Mutations in a minibinder against a DUF1684 protein

The target was a DUF1684 domain-containing protein from Hyphomicrobiales, possibly a single domain of the full protein. Its site combined helix, strands and loops, offering nonpolar surfaces alongside charged side chains.

Target sequence: MTAPDETHYLSALETWHSQRLAALTKDDGWLSVAGLEWLDPGVWRFGSAPDNDIVIAGIPARAGTIAQDAQGTVTVSLDPSAGGAIDGQALQEAQLSAGPEAPTRVTFGSMSFYLIERNGRKALRILDGNSRNRRTFSAIPRFPVDPSWRIVADWVVLETPRPFEVDSVIGIPSTIMVSHKAVFSRDGRSYELWPTHGTENAPMFVLRDGTSGRETYGASRFLVGEIQKDRIVLDFNKAINPPCAFTDFATCPLPPSENRLPLHIAAGEMLPLFQAEA

Starting sequence of the 63-residue, three-helix binder: MTEREKKLKREFEKAIELLEFMGFLATSKKKRKIYKLFADTVERGEPLSKEVFKEAEEIAESD

Folding the sequences together gives this model.
């Protein structure tokens, strides 16, 4: 890497980190995620009172109802006196959409929720703009950038795709077929990483290493590889914390045993810092 | 739905999950642009190529 290329690389990395940090700390980011409520077919009362079917702290005691019919259509009906909004408008009733675009968002002050769907199961993701984690969040430390941890690995096609059992961010298990592995050398030894998440063109690795539970989050870190034909760039300076480092309401995929590396990868994000509330 | 359409739909769902892992939930205007980019690509029957992901990164990095 030439000096001008290194300057561009370092600048791009800092921009990427800043945008990630901004996304995590917004009132609709992971630090604000304060609940996950599975939604079965039926009619469910919601509000902060404990006798609701879905209890959401920080909204009116009786805020409305959410219904899911036999076809999976979800409708919210807001109590007129509750002061809620649907996509920023003072509507009293709407069908909730889970995507593929931005989902319908229901808001009560700093609290909001929206519908998500994974593997045919529907849930409400609940956000608190004043969550404890958002208020107490201080920083995501990073190791100093170490260019030696930007590794161009072999992107090896398997003769037979290999199954892996994986979890989603909300804990729904599935089986995926992996057609490639990454192979690289470090200090004269060969290592492998297996992509269990991400897309065909943007594979993601869930890994542990010697920093895990010391300098970095204990369960895992995530790394997205950049495919270059029969090679893949593994830039560990871009290793990131999983969502469960920022909220109790996300399930982190665990690394397969193959992705538990006997290396001390002093690159990328370190354990997030939170201040104690006085 | 054809096998090709099923594959593209799975790839779109994985791309959305990947954005979430990277910290981008689907509630802001910038994230809506990226979700729309991915959705439009899949609806045209096109793969989520590395060029599409580079375009998504440029949207994420823009001010």
């Amino acid at each position: 890497m030439t000096a001008p290329d290194e300057t561009h690389y370092l600048s791009a990395l800092e921009t990427w980190h800043s945008q990630r940090l901004a996304a995590l700390t917004k009132d609709d980011g992971w630090l604000s995620v304060a609940g996950l409520e599975w939604l079965d077919p039926g009619v469910w009362r919601f509000g902060s009172a404990p006798d609701n079917d879905i209890v959401i702290a920080g909204i009116p005691a009786r805020a409305g109802t959410i219904a899911q019919d036999a076809q999976g259509t979800v409708t919210v009906s807001l109590d007129p006196s509750a002061g809620g909004a649907i996509d920023g408008q003072a509507l009293q009733e709407a069908q909730l959409s889970a995507g593929p675009e931005a989902p319908t968002r229901v808001t009560f002050g700093s609290m909001s929720f929206y519908l998500i769907e994974r593997n045919g199961r529907k849930a409400l993701r609940i956000l608190d703009g004043n969550s404890r984690n958002r208020r107490t969040f201080s920083a995501i430390p990073r190791f100093p950038v170490d260019p030696s941890w930007r590794i161009v690995a072999d992107w090896v096609v398997l003769e037979t795709p290999r199954p892996f059992e994986v979890d989603s961010v909300i804990g729904i298990p599935s089986t995926i077929m992996v057609s490639h592995k990454a192979v690289f050398s470090r200090d004269g030894r060969s290592y492998e990483l297996w992509p269990t998440h991400g897309t065909e063109n943007a594979p993601m690795f869930v890994l542990r290493d010697g920093t895990s539970g010391r300098e970095t989050y204990g369960a895992s870190r995530f790394l997205v590889g950049e495919i270059q034909k029969d090679r893949i760039v593994l830039d560990f300076n871009k290793a990131i914390n999983p969502p469960c480092a920022f909220t109790d309401f996300a399930t982190c995929p665990l690394p397969p045993s193959e992705n538990r590396l006997p290396l001390h990868i002093a690159a990328g994000e370190m354990l997030p810092l939170f201040q104690a509330e006085a | 739905m054809t096998e090709r359409e099923k594959k593209l739909k799975r790839e779109f769902e994985k791309a959305i999950e990947l954005l979430e892992f990277m910290g981008f939930l689907a509630t802001s205007k910038k994230k809506r642009k990226i979700y729309k980019l991915f959705a439009d690509t899949v609806e045209r029957g096109e793969p989520l190529s590395k060029e599409v992901f580079k375009e998504a990164e440029e949207i994420a990095e823009s001010d």

All structures and outcomes here reflect a prediction model's assessment of the interface, and none was measured in a laboratory. Each step mutated the baseline, the best design up to that point, and was compared with it.

Step 1 changed K to Y at position 14 and F to T at position 21, and the pair was predicted to impair binding. In the binder's first helix, K14 had only grazed target G198 and T199, whereas F21 had rested against V169, H197, M204, F222, P243 and P253. The variant could not be placed reliably. A small, polar threonine would probably underfill this largely nonpolar pocket, although neither mutation was tested alone.

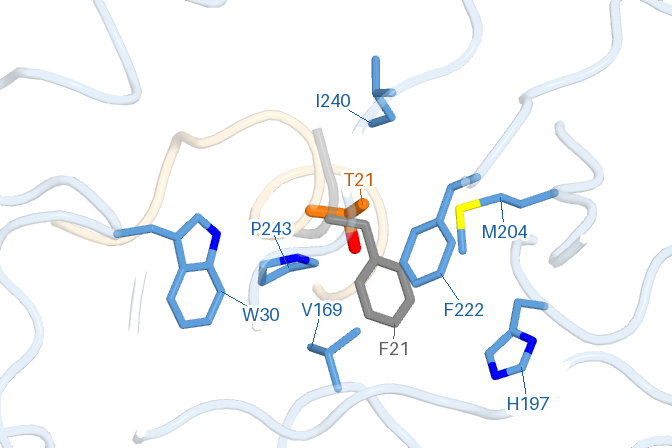
F to T at position 21 near target M204, F222 and P243, with the old side chain gray, the new one orange and target residues blue. In every panel, a dashed line is a polar contact in that particular model; the text follows the consensus of the predictions, so the two can differ.

Step 2, G to L at position 23 with E to N at position 61, gave a much poorer predicted binder. The loop glycine had lain close to target R20, A23, L24 and W30. E61, in the third helix, had touched target Q19 and made a backbone hydrogen bond to it. No dependable pose emerged. Leucine may have crowded the loop, but the asparagine could also have contributed.

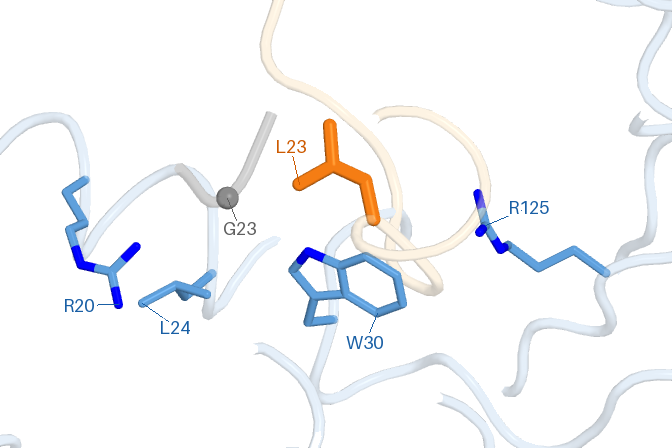
G to L at position 23, overlaid on the earlier pose beside target R20, L24 and W30.

In step 3, L to Q at position 48 was expected to reduce affinity. This loop residue kept its backbone hydrogen bond to target N201, while the binder shifted on the target. The residue's own contact did not explain the decline.

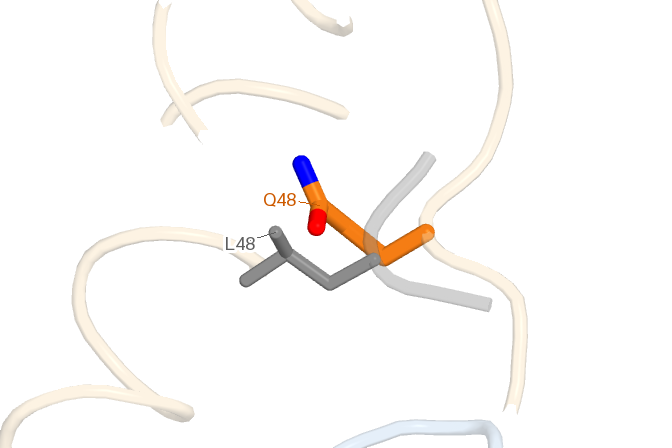
L to Q at position 48, with no target residue near enough to be drawn.

Step 4 combined R to H at position 32 with F to R at position 53 and was predicted to be highly damaging. R32, in the second helix, had leaned on target A102, and F53, in the third, on T199 and A202. The variant's placement was uncertain. Exchanging an aromatic ring for a charge may have disrupted packing, though the two effects could not be separated.

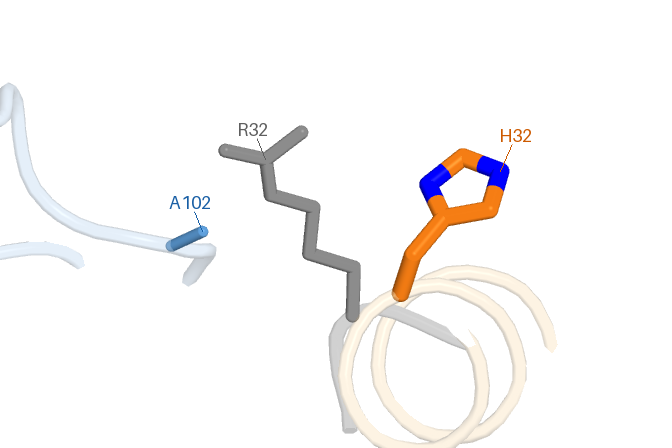
R to H at position 32, superimposed on the earlier pose near target A102.

Step 5 changed F to Y at position 21 and K to Q at position 30, which together were expected to enhance affinity greatly. Y21 stayed against target M204, F222, P243 and P253 and gained a backbone hydrogen bond to R20, while contacts with V169 and H197 dropped away. Position 30, in the second helix, traded a faint contact with target Q19 for one with K26. Tyrosine preserves the ring and adds a hydroxyl, which may have suited the pocket, but the gain could be assigned only to the pair. Both mutations entered the baseline.

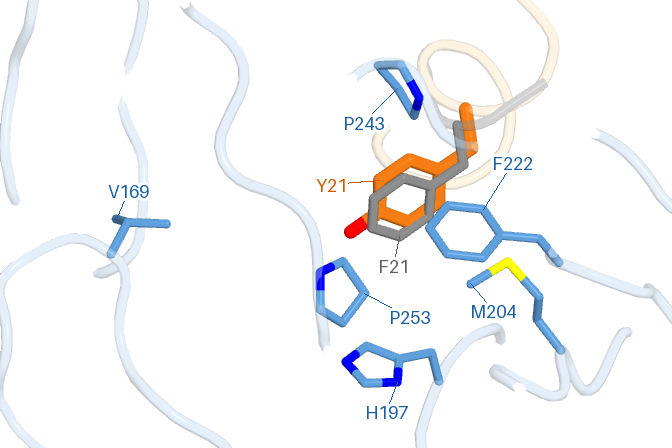
F to Y at position 21 among target H197, M204, F222, P243 and P253.

In step 6, E to Y at position 20 and L to I at position 48 were predicted to impair binding severely. E20, in the first helix, had formed salt bridges with target R118 and R125 and a backbone hydrogen bond to W30, while L48 had bonded to N201. The model found no convincing arrangement. Loss of the negative charge facing the arginines was a plausible cause, with the isoleucine's role unresolved.

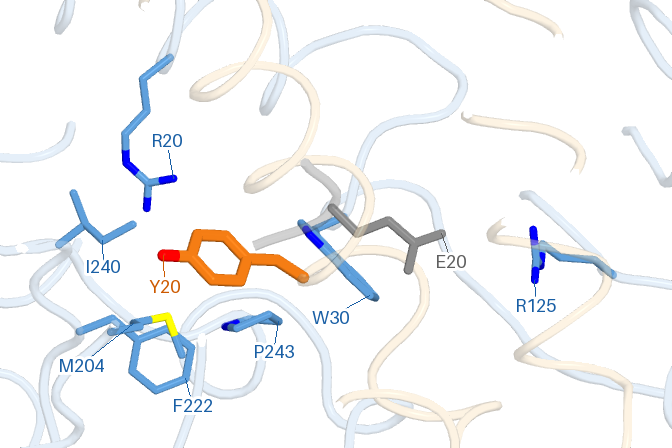
E to Y at position 20 near target R20, W30 and R125.

Step 7, F to D at position 53, was expected to reduce affinity sharply. Aspartate hydrogen-bonded to target T199 and touched N201, replacing the ring's packing against T199 and A202. Binder E11, L48 and K50 also lost their respective contacts with target T199, N201 and I227. The ring probably helped seat this side of the binder in a way that a short, charged side chain could not.

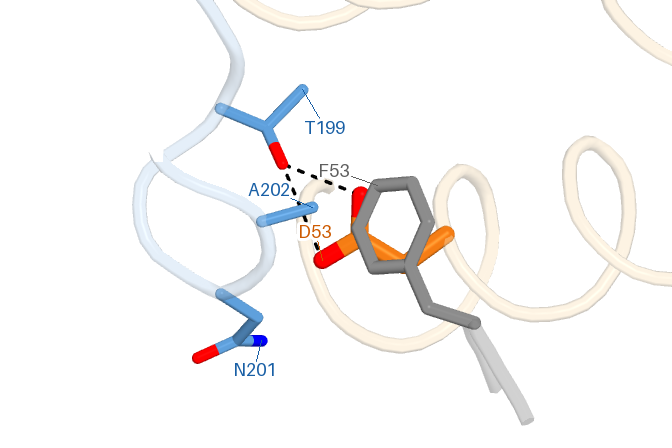
F to D at position 53 beside target T199, N201 and A202.

In step 8, F to Y at position 24 was predicted to be tolerated, with little change in binding. Either ring at this loop position lay against target A23, so the hydroxyl apparently added nothing useful. The baseline kept phenylalanine.

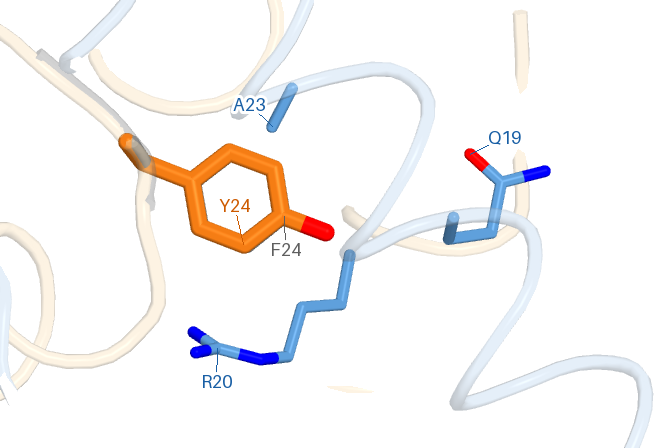
F to Y at position 24 near target Q19, R20 and A23.

Step 9, K to E at position 7, left predicted affinity about the same. A salt bridge from the first helix to target E200 became an encounter between like charges, and Y21 lost its bond to target R20. The ion pair may have mattered little, as is common for solvent-exposed charges. Lysine was retained.

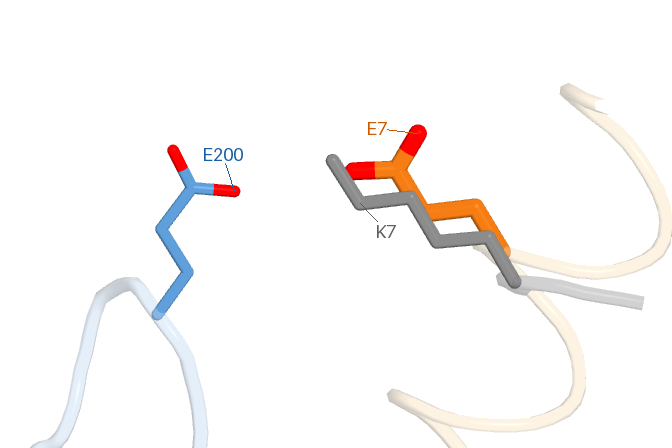
K to E at position 7 next to target E200.

Step 10 changed L to N at position 25 and A to W at position 26, yielding a far poorer predicted binder. In this loop, L25 had nestled against target G29 and W30, and A26 against P103 and Y114. Asparagine instead hydrogen-bonded to the backbone of target D28, and tryptophan merely brushed R105. Binder F12, K50 and E61 gained contacts, while the bonds to target N201 and I227 disappeared. Lost nonpolar packing was a likely cause, through either mutation or both.

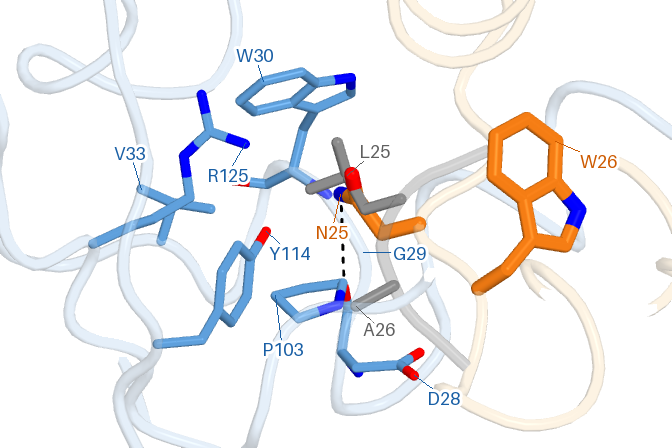
L to N at position 25 and A to W at position 26 near target D28, G29, W30, P103 and Y114.

In step 11, E to N at position 20 with F to T at position 24 was predicted to be strongly damaging. No reliable pose was obtained. Neutral asparagine cannot reproduce the salt bridges to target R118 and R125, and threonine offers less surface to A23, so both may have contributed.

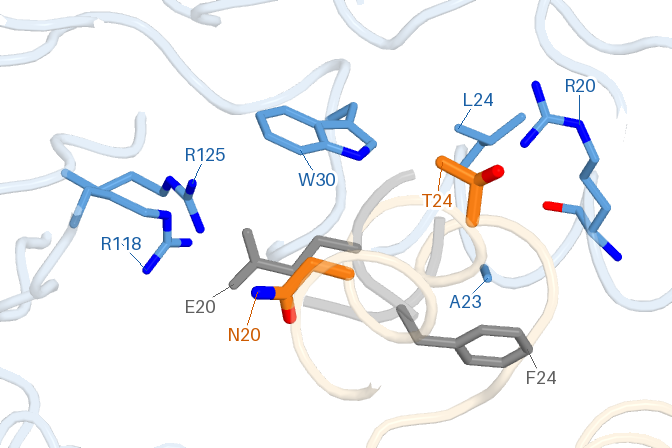
E to N at position 20 and F to T at position 24, overlaid on the earlier pose near target A23, R118 and R125.

Step 12, E to L at position 20, was expected to reduce affinity greatly. This variant also lacked a trustworthy placement, and here the glutamate was the only residue changed. The result suggested that target R118 and R125 needed an acidic partner, a role that a nonpolar side chain could not fill.

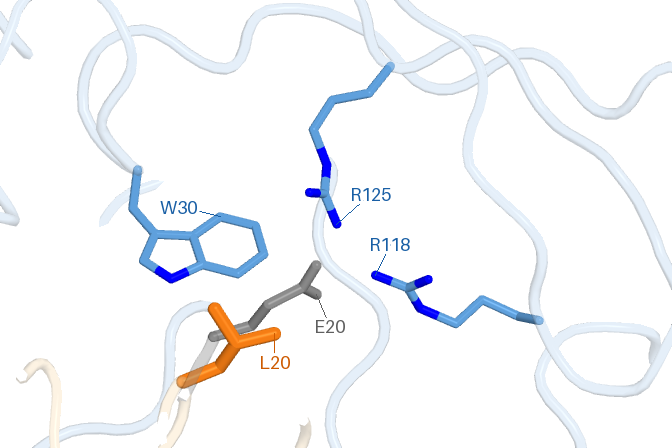
E to L at position 20, superimposed on the earlier pose beside target W30, R118 and R125.

In step 13, L to S at position 48 produced a poorer predicted binder. The backbone bond to target N201 survived, but binder K14, Y21 and M22 lost contacts with target G198, R20 and W16, respectively. As with glutamine, a polar residue here may have altered the binder's seating indirectly.

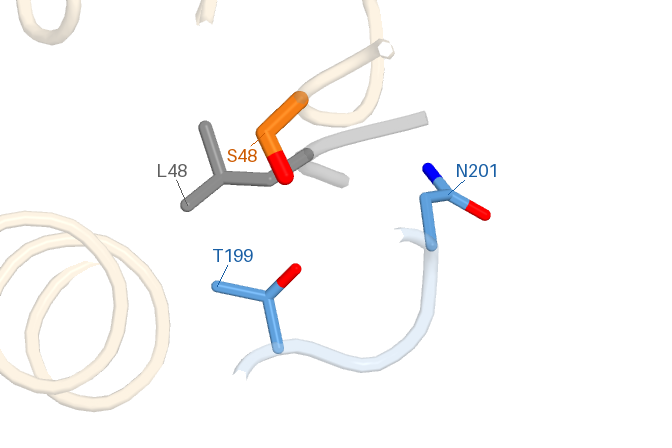
L to S at position 48 near target T199 and N201.

Step 14, L to A at position 48, was predicted to be essentially neutral. The bond to target N201 again persisted. Binder F12, L18 and M22 gained packing against target P100, A202 and V224, while K7 and E11 lost interactions around T199 and E200. Nonpolar character thus seemed more important than size at this position. Leucine remained in the baseline.

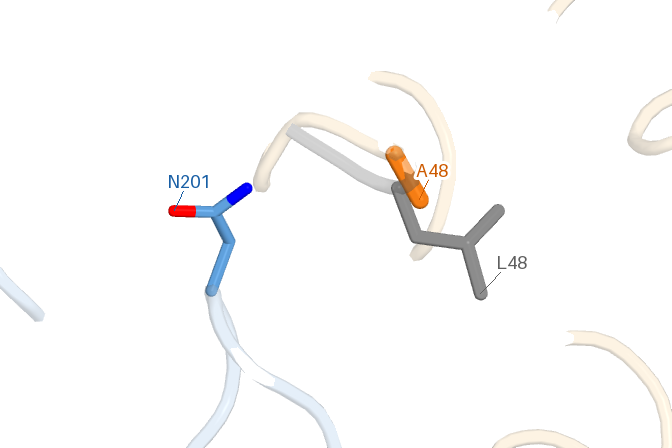
L to A at position 48 beside target N201.

Step 15 paired E to K at position 20 with F to S at position 53 and was predicted to impair binding heavily. The complex could not be modelled with confidence. Lysine would face target R118 and R125 with a like charge, and serine would remove the ring from T199 and A202. Either could have sufficed, given the single mutations at these positions.

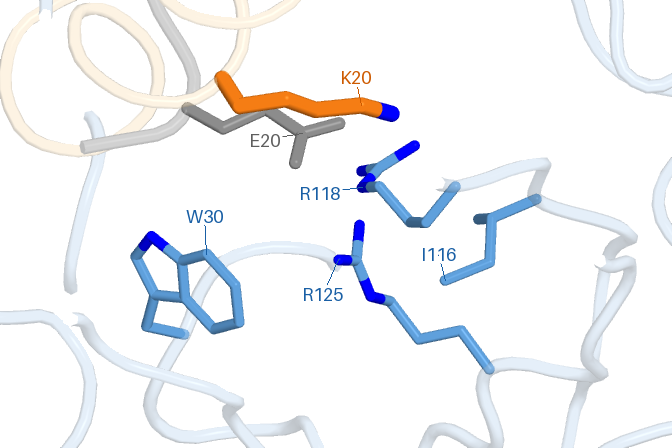
E to K at position 20, overlaid on the earlier pose near target W30, R118 and R125.

In step 16, Y to L at position 35 was expected to reduce affinity. The tyrosine, in the second helix, had covered target P100 and E101, whereas leucine reached only P100. Y21 also lost its bond to target R20. Aromatic rings often pack well on proline, and the smaller side chain probably covered this loop less effectively.

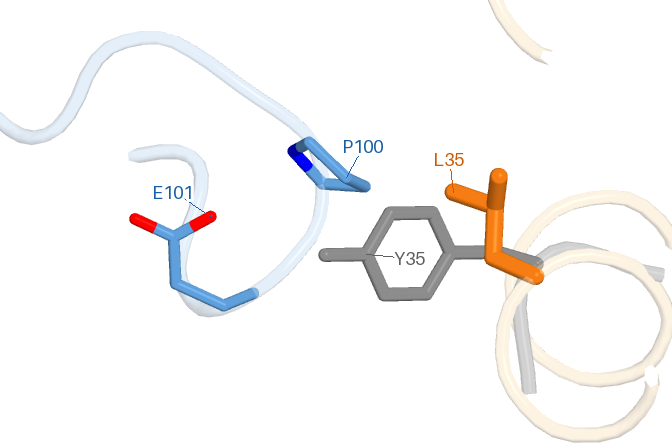
Y to L at position 35 against target P100 and E101.

Step 17, E to L at position 61, was predicted to improve binding. In the baseline, the glutamate had only skimmed target T15 and Q19, whereas leucine settled against Q19, A22 and A23. The pose shifted: binder F12 and K50 gained packing on target P100 and E226, while E11, K14 and Y21 lost contacts with T199, G198 and R20. The alanine-bearing face of the target helix probably suited a nonpolar partner. The mutation was kept.

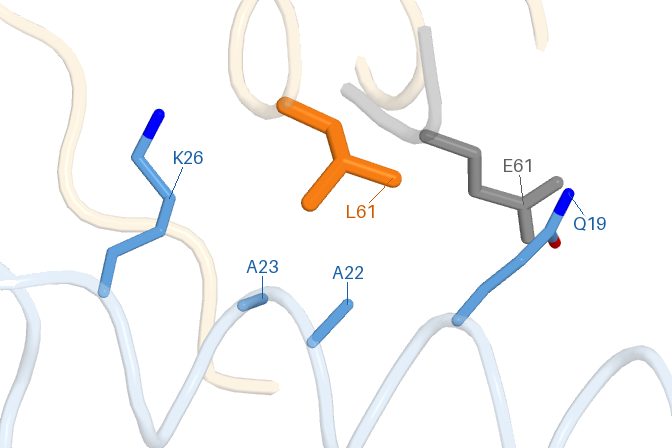
E to L at position 61 near target Q19, A22 and A23, with the old binder overlaid on the new pose.

The best design carried Y21, Q30 and L61. It was a far better predicted binder than the starting design, and its interface was modelled with confidence.

Final sequence: MTEREKKLKREFEKAIELLEYMGFLATSKQKRKIYKLFADTVERGEPLSKEVFKEAEEIALSD

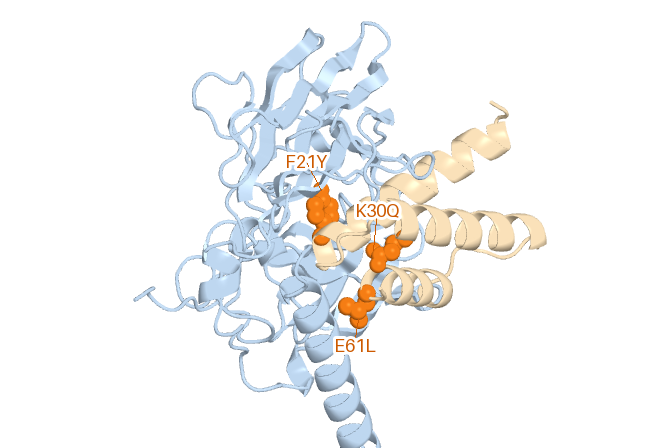
The final complex, with the target pale blue, the binder pale orange and side chains that differ from the start as orange spheres.

Overall, the predictions favored glutamate at binder position 20, facing target R118 and R125, and an aromatic residue at 21, in the pocket of M204, F222, P243 and P253. Tyrosine there did best, though it was tested only with Q30. They also favored leucine at 61 against the target's A22 and A23, tyrosine at 35 over P100, phenylalanine at 53, and leucine or alanine at 48. Keeping G23, L25 and A26 in the binder's loop appeared preferable, on evidence from paired mutations only. Position 7 accepted either charge, and position 24 either phenylalanine or tyrosine. The changes to avoid, by these predictions, were loss of the acid at 20, polar residues at 48 or 53, and smaller, nonaromatic side chains at 35 and probably 21.